# Side-chain substitutions in a minibinder against holo-[acyl-carrier-protein] synthase

The binder covers two adjoining surfaces of holo-[acyl-carrier-protein] synthase from *Xanthobacter autotrophicus*: a set of strands bearing hydrophobic and polar side chains, and a helical region rich in arginine and aromatic residues.

Target sequence: MIIGIGSDFSDARRIARSIERFGDRFLDRVFTPGERRKADQRKLRAETYAKRFAAKEACSKALGTGLSHGVFWRDMEVVNLPSGQPTLMLTGGAARRLAALVPDGYEPHIHLSLTDEGPLTAAYVIISAVPKTGV

The binder has 71 residues and three helices, and starts as: DRKKLEKWFKKVMKMADELLKDDPEALKEFEEHMEKLLKKIEERYNAGFDAVEDDDSLEKKFLKLVEEEDQ

This is the structural model for those sequences.
């Protein structure tokens, strides 16, 4: 079953502007330490942050809340599966919201696709729920 | 040139087909969502890459979060 769908399309230069204006205060509130370590090692630092931001925005829309009802940017971490495929790991208020949407006996799966083209970034999130294995 | 976006679009369509093929209502929601997204992308390309979106909604959300944490 499908829990939710969300997308985001944004300009990485907006993220670059926020980093320039607010510095670490912005980065620490929006991104996890893990995300910061990965992005700070990249040549295209601001673009790397922008893709992660787009993913969080898309995920918040798939949750049906946006950045409200206890769902905050830091509660959604972009990580890579062992395959190298990106996904989102939810904590705090985002995890609680997701759990509330998932029926008993089901487990959620977050499907994330990211791209960029010049300064522009796009993310698409589909959240599905499938029966738990061993049921 | 939009080669990366076109490739991404095909990837998203394939993902949606695999996940949504047995759920007509979810597929309809996806198609409506994708149509809105494509319009937004088209508008940005028509405005040109030199045009920076003058939208301070990110700044407003961030400043609101900072104010709430100072409470």
């Amino acid at each position: 079953m499908i829990i939710g769908i969300g997308s985001d399309f944004s300009d990485a230069r907006r993220i670059a502007r926020s980093i320039e204006r607010f510095g670490d205060r912005f980065l620490d509130r929006v991104f996890t330490p893990g995300e910061r370590r990965k992005a700070d090692q990249r040549k295209l630092r601001a673009e790397t942050y922008a893709k992660r931001f787009a993913a969080k925005e898309a995920c918040s829309k798939a949750l049906g809340t946006g950045l409200s009802h206890g769902v905050f940017w830091r509660d959604m971490e972009v990580v890579n599966l062992p395959s190298g495929q990106p996904t989102l790991m939810l904590t705090g208020g985002a995890a609680r919201r997701l759990a509330a949407l998932v029926p008993d006996g089901y487990e959620p799966h977050i499907h994330l696709s990211l791209t960029d083209e010049g300064p522009l970034t796009a993310a698409y999130v589909i959240i599905s729920a499938v029966p738990k294995t061993g049921v | 040139d939009r080669k990366k976006l076109e490739k991404w679009f095909k990837k998203v369509m394939k993902m949606a087909d695999e996940l949504l093929k047995d759920d007509p209502e979810a597929l309809k929601e996806f198609e409506e969502h994708m149509e809105k997204l494509l319009k937004k992308i088209e508008e940005r390309y028509n405005a040109g890459f030199d045009a920076v979106e003058d939208d301070d909604s990110l700044e407003k959300k961030f400043l609101k979060l900072v104010e709430e944490e100072d409470q």

All structures and outcomes here are predictions from a structural model, untested by experiment. Each variant is built on, and compared with, the best design so far, called the working design. Substituted residues belong to the binder, and the residues they contact belong to the target.

## 1. Leu19→Tyr, Leu37→Thr

In the starting binder, Leu19 rests against target His111 and Ile126, and Leu37 against Tyr124. Predicted affinity decreases, so the starting design stays. Tyr19 loses Ile126, while Thr37 adds hydrogen bonds to Ser7 and Tyr124, which may not repay the lost hydrophobic contact.

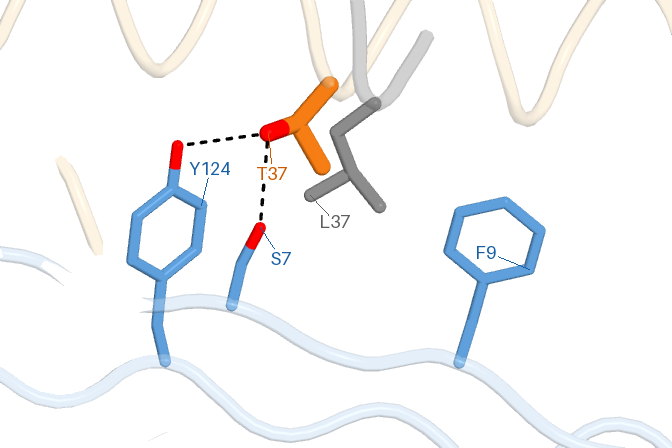
Leu37→Thr beside target Ser7, Phe9 and Tyr124, with the old side chain gray, the new one orange and target residues blue. The close-ups each come from a single predicted structure, whose polar contacts are dashed; the discussion ignores those that don't recur across predictions.

## 2. Trp8→Phe, Arg44→Tyr, Phe49→Ile

Trp8 lies across target strand residues 113–115 and 122–124, hydrogen-bonding to Ser113. Arg44 forms a salt bridge with Asp11, and Phe49 contacts Arg13, Pro119 and Leu120. The variant scores above the start and becomes the working design. Phe8 covers the same six residues, suggesting that tryptophan's hydrogen bonds are dispensable. Tyr44 lies against Phe9 and Leu120 and hydrogen-bonds to Arg13, which Ile49 only grazes. No single substitution can be credited.

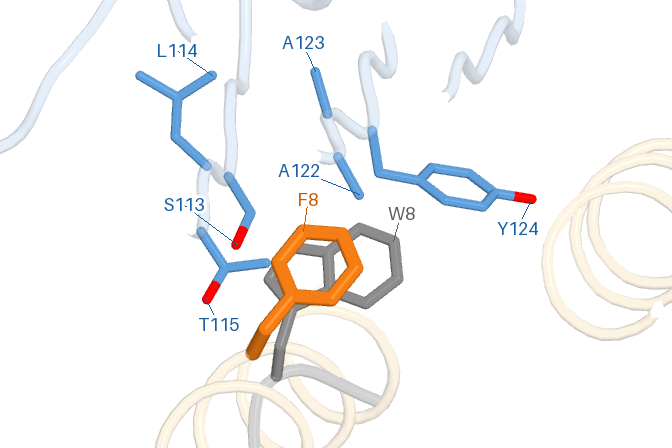
Trp8→Phe against target residues 113–115 and 122–124.

## 3. His33→Asn, Lys40→Arg

In helix 2, His33 meets target Ile5, Gly6, Ser7 and Tyr124, while Lys40 leans on Phe9. Predicted affinity increases, and both substitutions are kept. Asn33 hydrogen-bonds to Ser7 and Tyr124, and Arg40 gains a salt bridge with Asp8, though it remains near the like charge of target Lys61. Better polar pairing at either position may explain the gain.

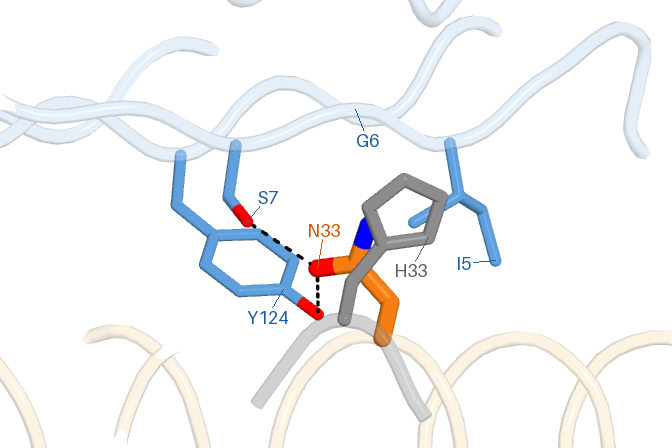
His33→Asn among target Ile5, Gly6, Ser7 and Tyr124.

## 4. Phe8→Leu, Ala16→Leu, Leu58→Ile

Phe8 spans two target strands, Ala16 brushes Ile126, and Leu58 contacts Ile15, Phe26 and Phe53. This variant scores far below the working design and is dropped. Leu16 gains contacts and Ile58 keeps its partners, but Leu8 reaches only Thr115 and Glu117. Loss of the broad aromatic face is the likeliest cause.

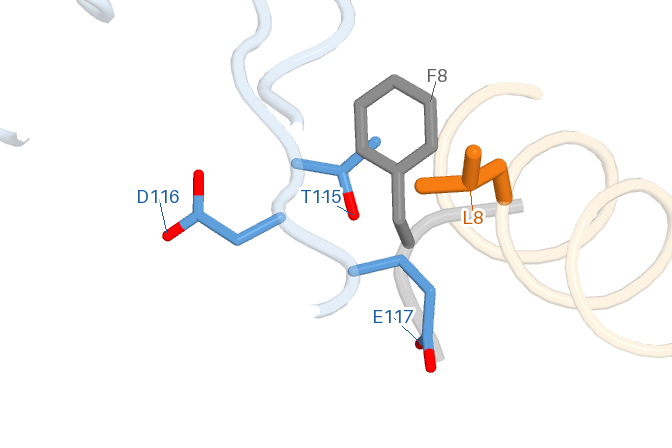
Phe8→Leu near target Thr115, Asp116 and Glu117, with the old binder overlaid on the new pose.

## 5. Glu29→Ala, Ala47→Glu, Leu65→Ala

Glu29 touches target Ile5, Leu65 touches Arg29, and Ala47 has no stable partner. The set is predicted to be harmless but no help, and is not kept. Ala29 all but leaves Ile5, Glu47 finds no partner, and Ala65 contacts Trp73 instead of Arg29. The original side chains probably contribute little.

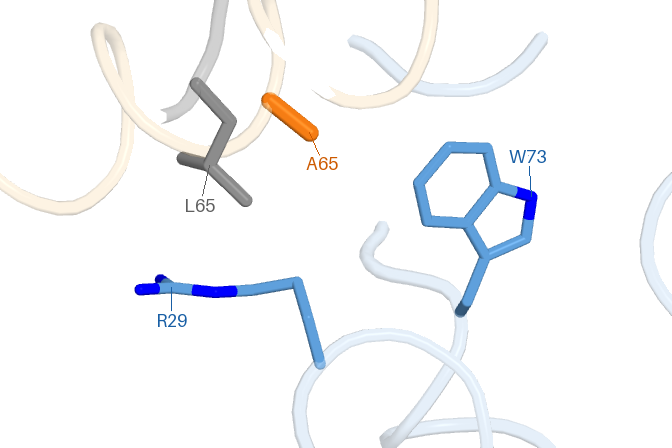
Leu65→Ala with target Arg29 and Trp73.

## 6. Leu58→Pro, Val66→Glu

In helix 3, Leu58 sits against target Ile15, Phe26 and Phe53, while Val66 hardly reaches Arg25. Predicted affinity is about unchanged, and the working design stands. Glu66 forms salt bridges with Arg25 and Arg29, but Pro58 retains only Phe53, and two salt bridges to target Arg14 disappear. Gains and losses may cancel.

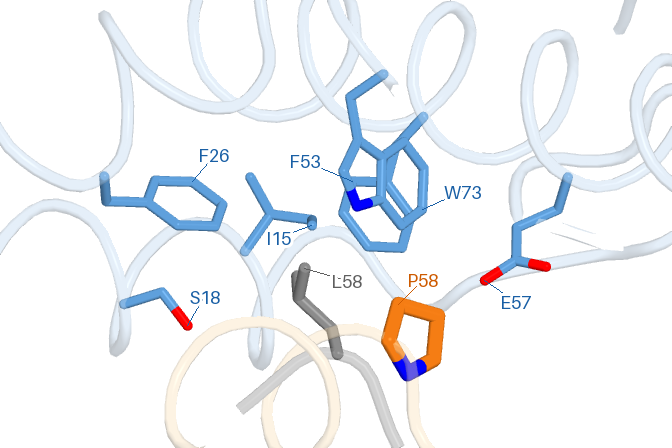
Leu58→Pro near target Ile15, Phe26, Phe53 and Trp73.

## 7. Met15→Ala, Arg40→Met, Tyr45→Trp

Met15 covers target His111 and Ile126, Arg40 pairs with Asp8, and Tyr45 touches Leu120. By the model, the variant is much less likely to bind, and it is discarded. Trp45 adds Glu117, but Ala15 loses both partners and Met40 cannot form the salt bridge. Either loss could be responsible.

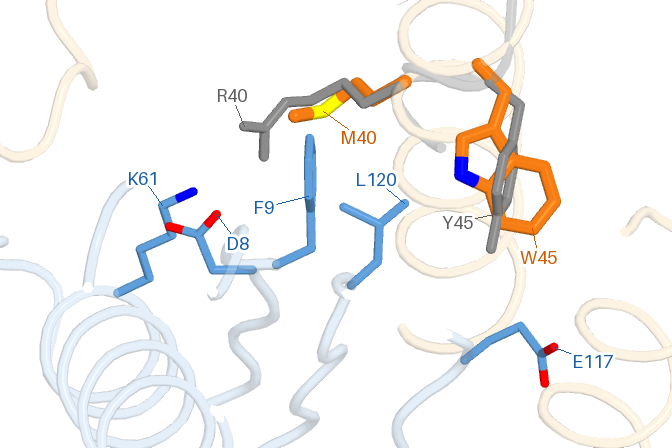
Arg40→Met and Tyr45→Trp with target Asp8, Phe9, Lys61, Glu117 and Leu120.

## 8. Ala16→Leu, Leu19→Gly

Ala16 lies just within reach of target Ile126, and Leu19 covers both Ile126 and His111. Predicted affinity decreases sharply, so neither substitution is kept. Leu16 now presses on Ile126, but Gly19 has no lasting contact. Glycine removes a hydrophobic side chain and may also destabilize helix 1.

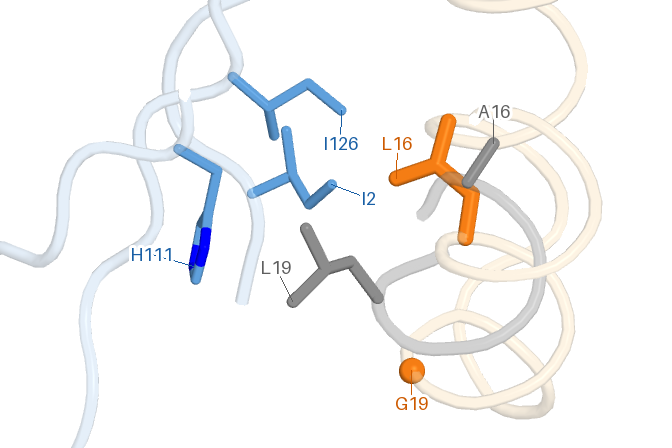
Leu19→Gly and Ala16→Leu beside target Ile2, His111 and Ile126.

## 9. Leu20→Gly, Asn33→Ala, Glu53→Ala

Leu20 contacts target Ile2 and Ile126, Asn33 hydrogen-bonds to Ser7 and Tyr124, and Glu53 pairs with Arg14. The combination is predicted to be very harmful and is set aside. All three smaller residues make only glancing contacts, so the cost may be shared among lost packing, hydrogen bonds and charge pairing.

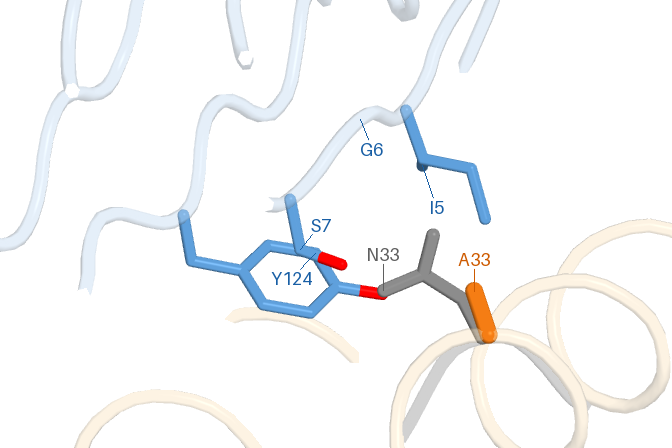
Asn33→Ala among target Ile5, Gly6, Ser7 and Tyr124.

## 10. Lys3→Arg, Phe8→Asn, Phe62→Thr

Lys3 has a backbone hydrogen bond with target Glu117, Phe8 covers the strands, and Phe62 nestles among Phe22, Arg25, Phe26, Arg29 and Trp73. The variant scores far below the working design, which stays. Arg3 disengages, Asn8 meets only Thr115 and the Asp116 backbone, and Thr62 keeps only the two phenylalanines. Small polar side chains probably cannot fill the space the rings leave.

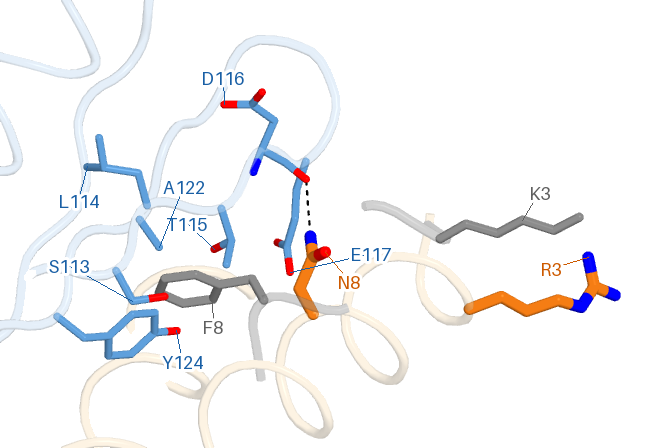
Phe8→Asn and Lys3→Arg with target residues 113–117, Ala122 and Tyr124.

## 11. Leu65→Ala, Val66→Glu, Glu67→Lys

Leu65 rests on target Arg29, Val66 skims Arg25, and Glu67 has no regular partner. Predicted affinity increases, and all three substitutions enter the working design. Ala65 contacts Trp73, Glu66 forms a salt bridge with Arg25 and lies against Arg29, and Lys67 stays free. Binder Asp55 also gains salt bridges to Arg14 and Arg17. Better charge matching is a plausible reason, although Ala65 and Glu66 each appear earlier in variants with no net gain.

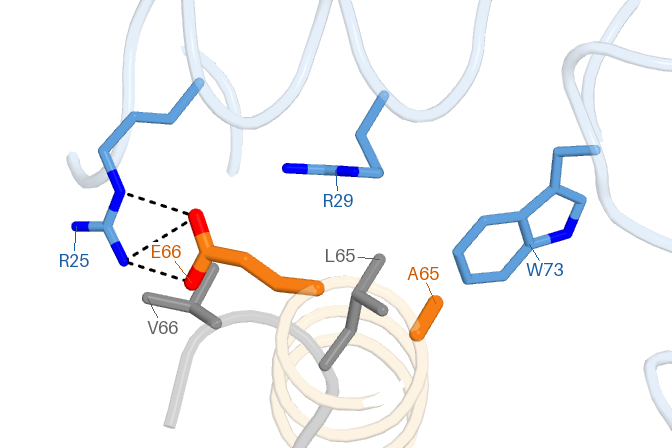
Leu65→Ala and Val66→Glu with target Arg25, Arg29 and Trp73.

## 12. Lys4→Arg, Tyr45→Phe, Leu58→Pro

Lys4 pairs with target Asp116, Tyr45 touches Leu120, and Leu58 contacts Ile15, Phe26 and Phe53. The variant scores about level with the working design and is not adopted. Arg4 and Phe45 preserve the old contacts, and Pro58 exchanges Phe26 for Arg14. Proline may be tolerated because it falls near the start of helix 3.

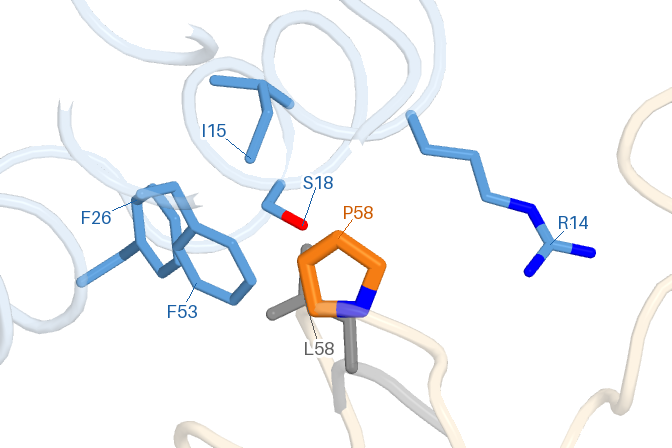
Leu58→Pro near target Arg14, Ile15, Ser18, Phe26 and Phe53.

## 13. Phe8→Leu, Leu37→Phe, Asp55→Glu

Phe8 bridges the target strands, Leu37 meets Ser7, Asp8 and Tyr124, and Asp55 pairs with Arg14 and Arg17. A large decrease in predicted affinity rules the variant out. Phe37 adds Phe9 and Ala122, but Glu55 loses both salt bridges and Leu8 reaches only residues 115–117. The resemblance to variant 4 suggests that position 8 needs a ring.

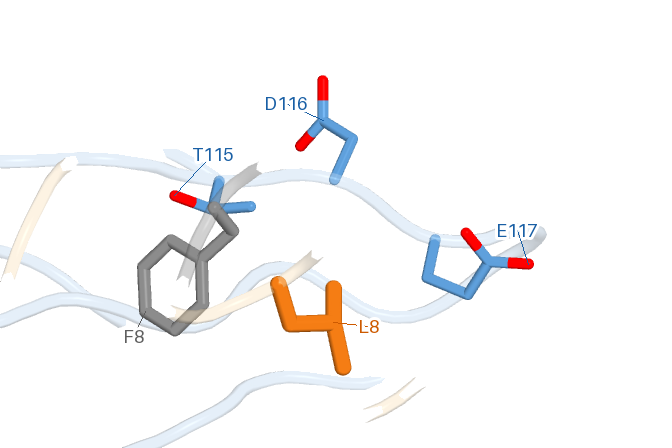
Phe8→Leu by target Thr115, Asp116 and Glu117, with the old binder superimposed on the new pose.

## 14. Leu5→Asp, Ala16→Val

Leu5 lies against target Glu117 and Leu120, and Ala16 lightly touches Ile126. The model makes this variant far less likely to bind, and it is dropped. Neither new residue holds a contact. Asp5 likely sacrifices hydrophobic packing while bringing a negative charge toward target Glu117.

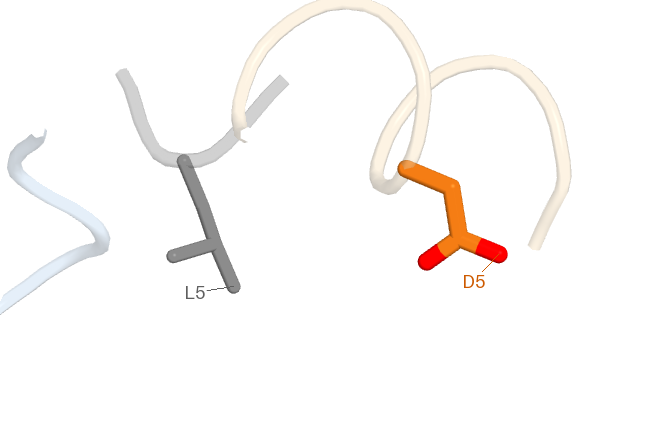
Leu5→Asp, with the old binder overlaid on the new pose and no target residue near enough to draw.

## 15. Glu6→Lys, Tyr45→Phe

Glu6 has no consistent partner, and Tyr45 rests on target Leu120. Predicted affinity holds roughly steady, and the working design is retained. Lys6 is likewise unengaged and Phe45 keeps Leu120, so the tyrosine hydroxyl appears unnecessary.

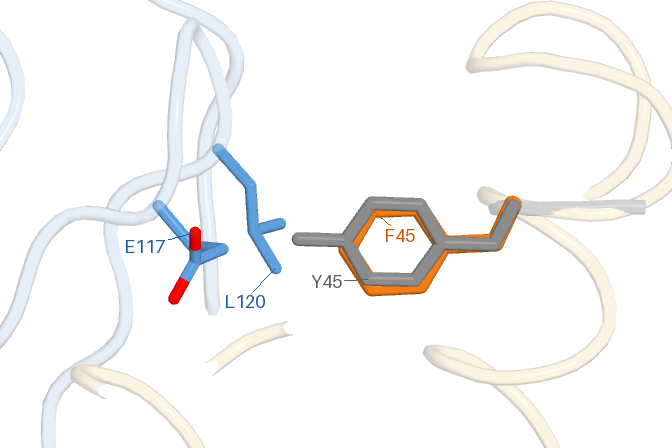
Tyr45→Phe beside target Glu117 and Leu120.

## 16. Leu19→Glu, Phe30→Ile, Asp55→Tyr

Leu19 covers target His111 and Ile126, Phe30 contacts Tyr124, and Asp55 pairs with Arg14 and Arg17. Together the substitutions are predicted to be strongly harmful and are not kept. Ile30 adds Ile2, Ile5 and Ile126, Glu19 trades Ile126 for a hydrogen bond to Ser128, and Tyr55 replaces its salt bridges with packing and a hydrogen bond to Arg21. Adding charge at 19 or removing it at 55 may outweigh the new contacts.

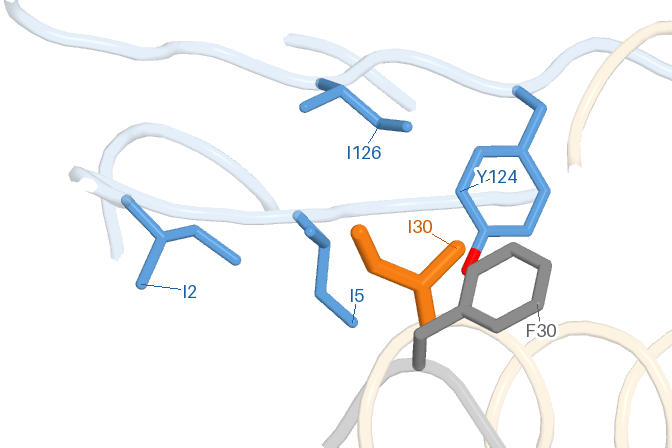
Phe30→Ile among target Ile2, Ile5, Tyr124 and Ile126.

## The resulting design and the target's preferences

Variant 11 is the best overall, with predicted affinity far above the start. It carries Trp8→Phe, His33→Asn, Lys40→Arg, Arg44→Tyr, Phe49→Ile, Leu65→Ala, Val66→Glu and Glu67→Lys.

Final sequence: DRKKLEKFFKKVMKMADELLKDDPEALKEFEENMEKLLKRIEEYYNAGIDAVEDDDSLEKKFLKAEKEEDQ

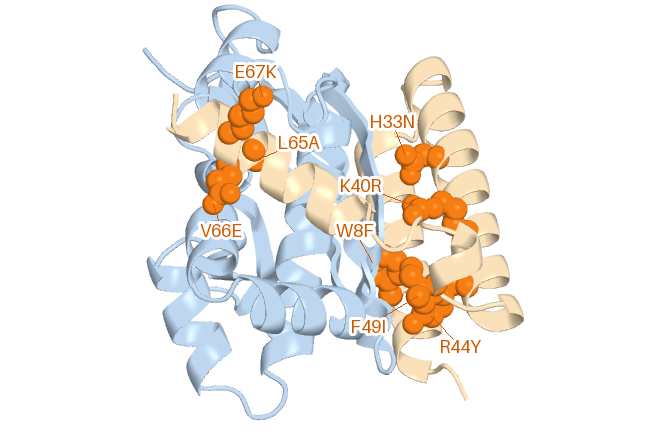
The final complex, with the target pale blue, the binder pale orange and side chains that differ from the start as orange spheres.

Every variant combines substitutions, so preferences at single positions are inferred. Against the target's strands, the predictions favor a hydrophobic face on binder helix 1: an aromatic ring at position 8, supported by Leu5, Met15, Leu19 and Leu20. In helix 2, they favor Asn33 hydrogen-bonding to target Ser7 and Tyr124, and Arg40 pairing with Asp8. Against the target's helices, they favor binder Phe62 among the aromatic residues, with acidic side chains such as Asp55 and Glu66 facing the arginines. Binder positions 6, 29, 47 and 65 appear more forgiving.

The main thing to avoid is shrinking the hydrophobic residues of helix 1 or making them polar. Every large predicted loss includes such a change, along with loss of the backbone hydrogen bond between binder Lys4 and target Thr115, which suggests that these side chains hold the helix in place.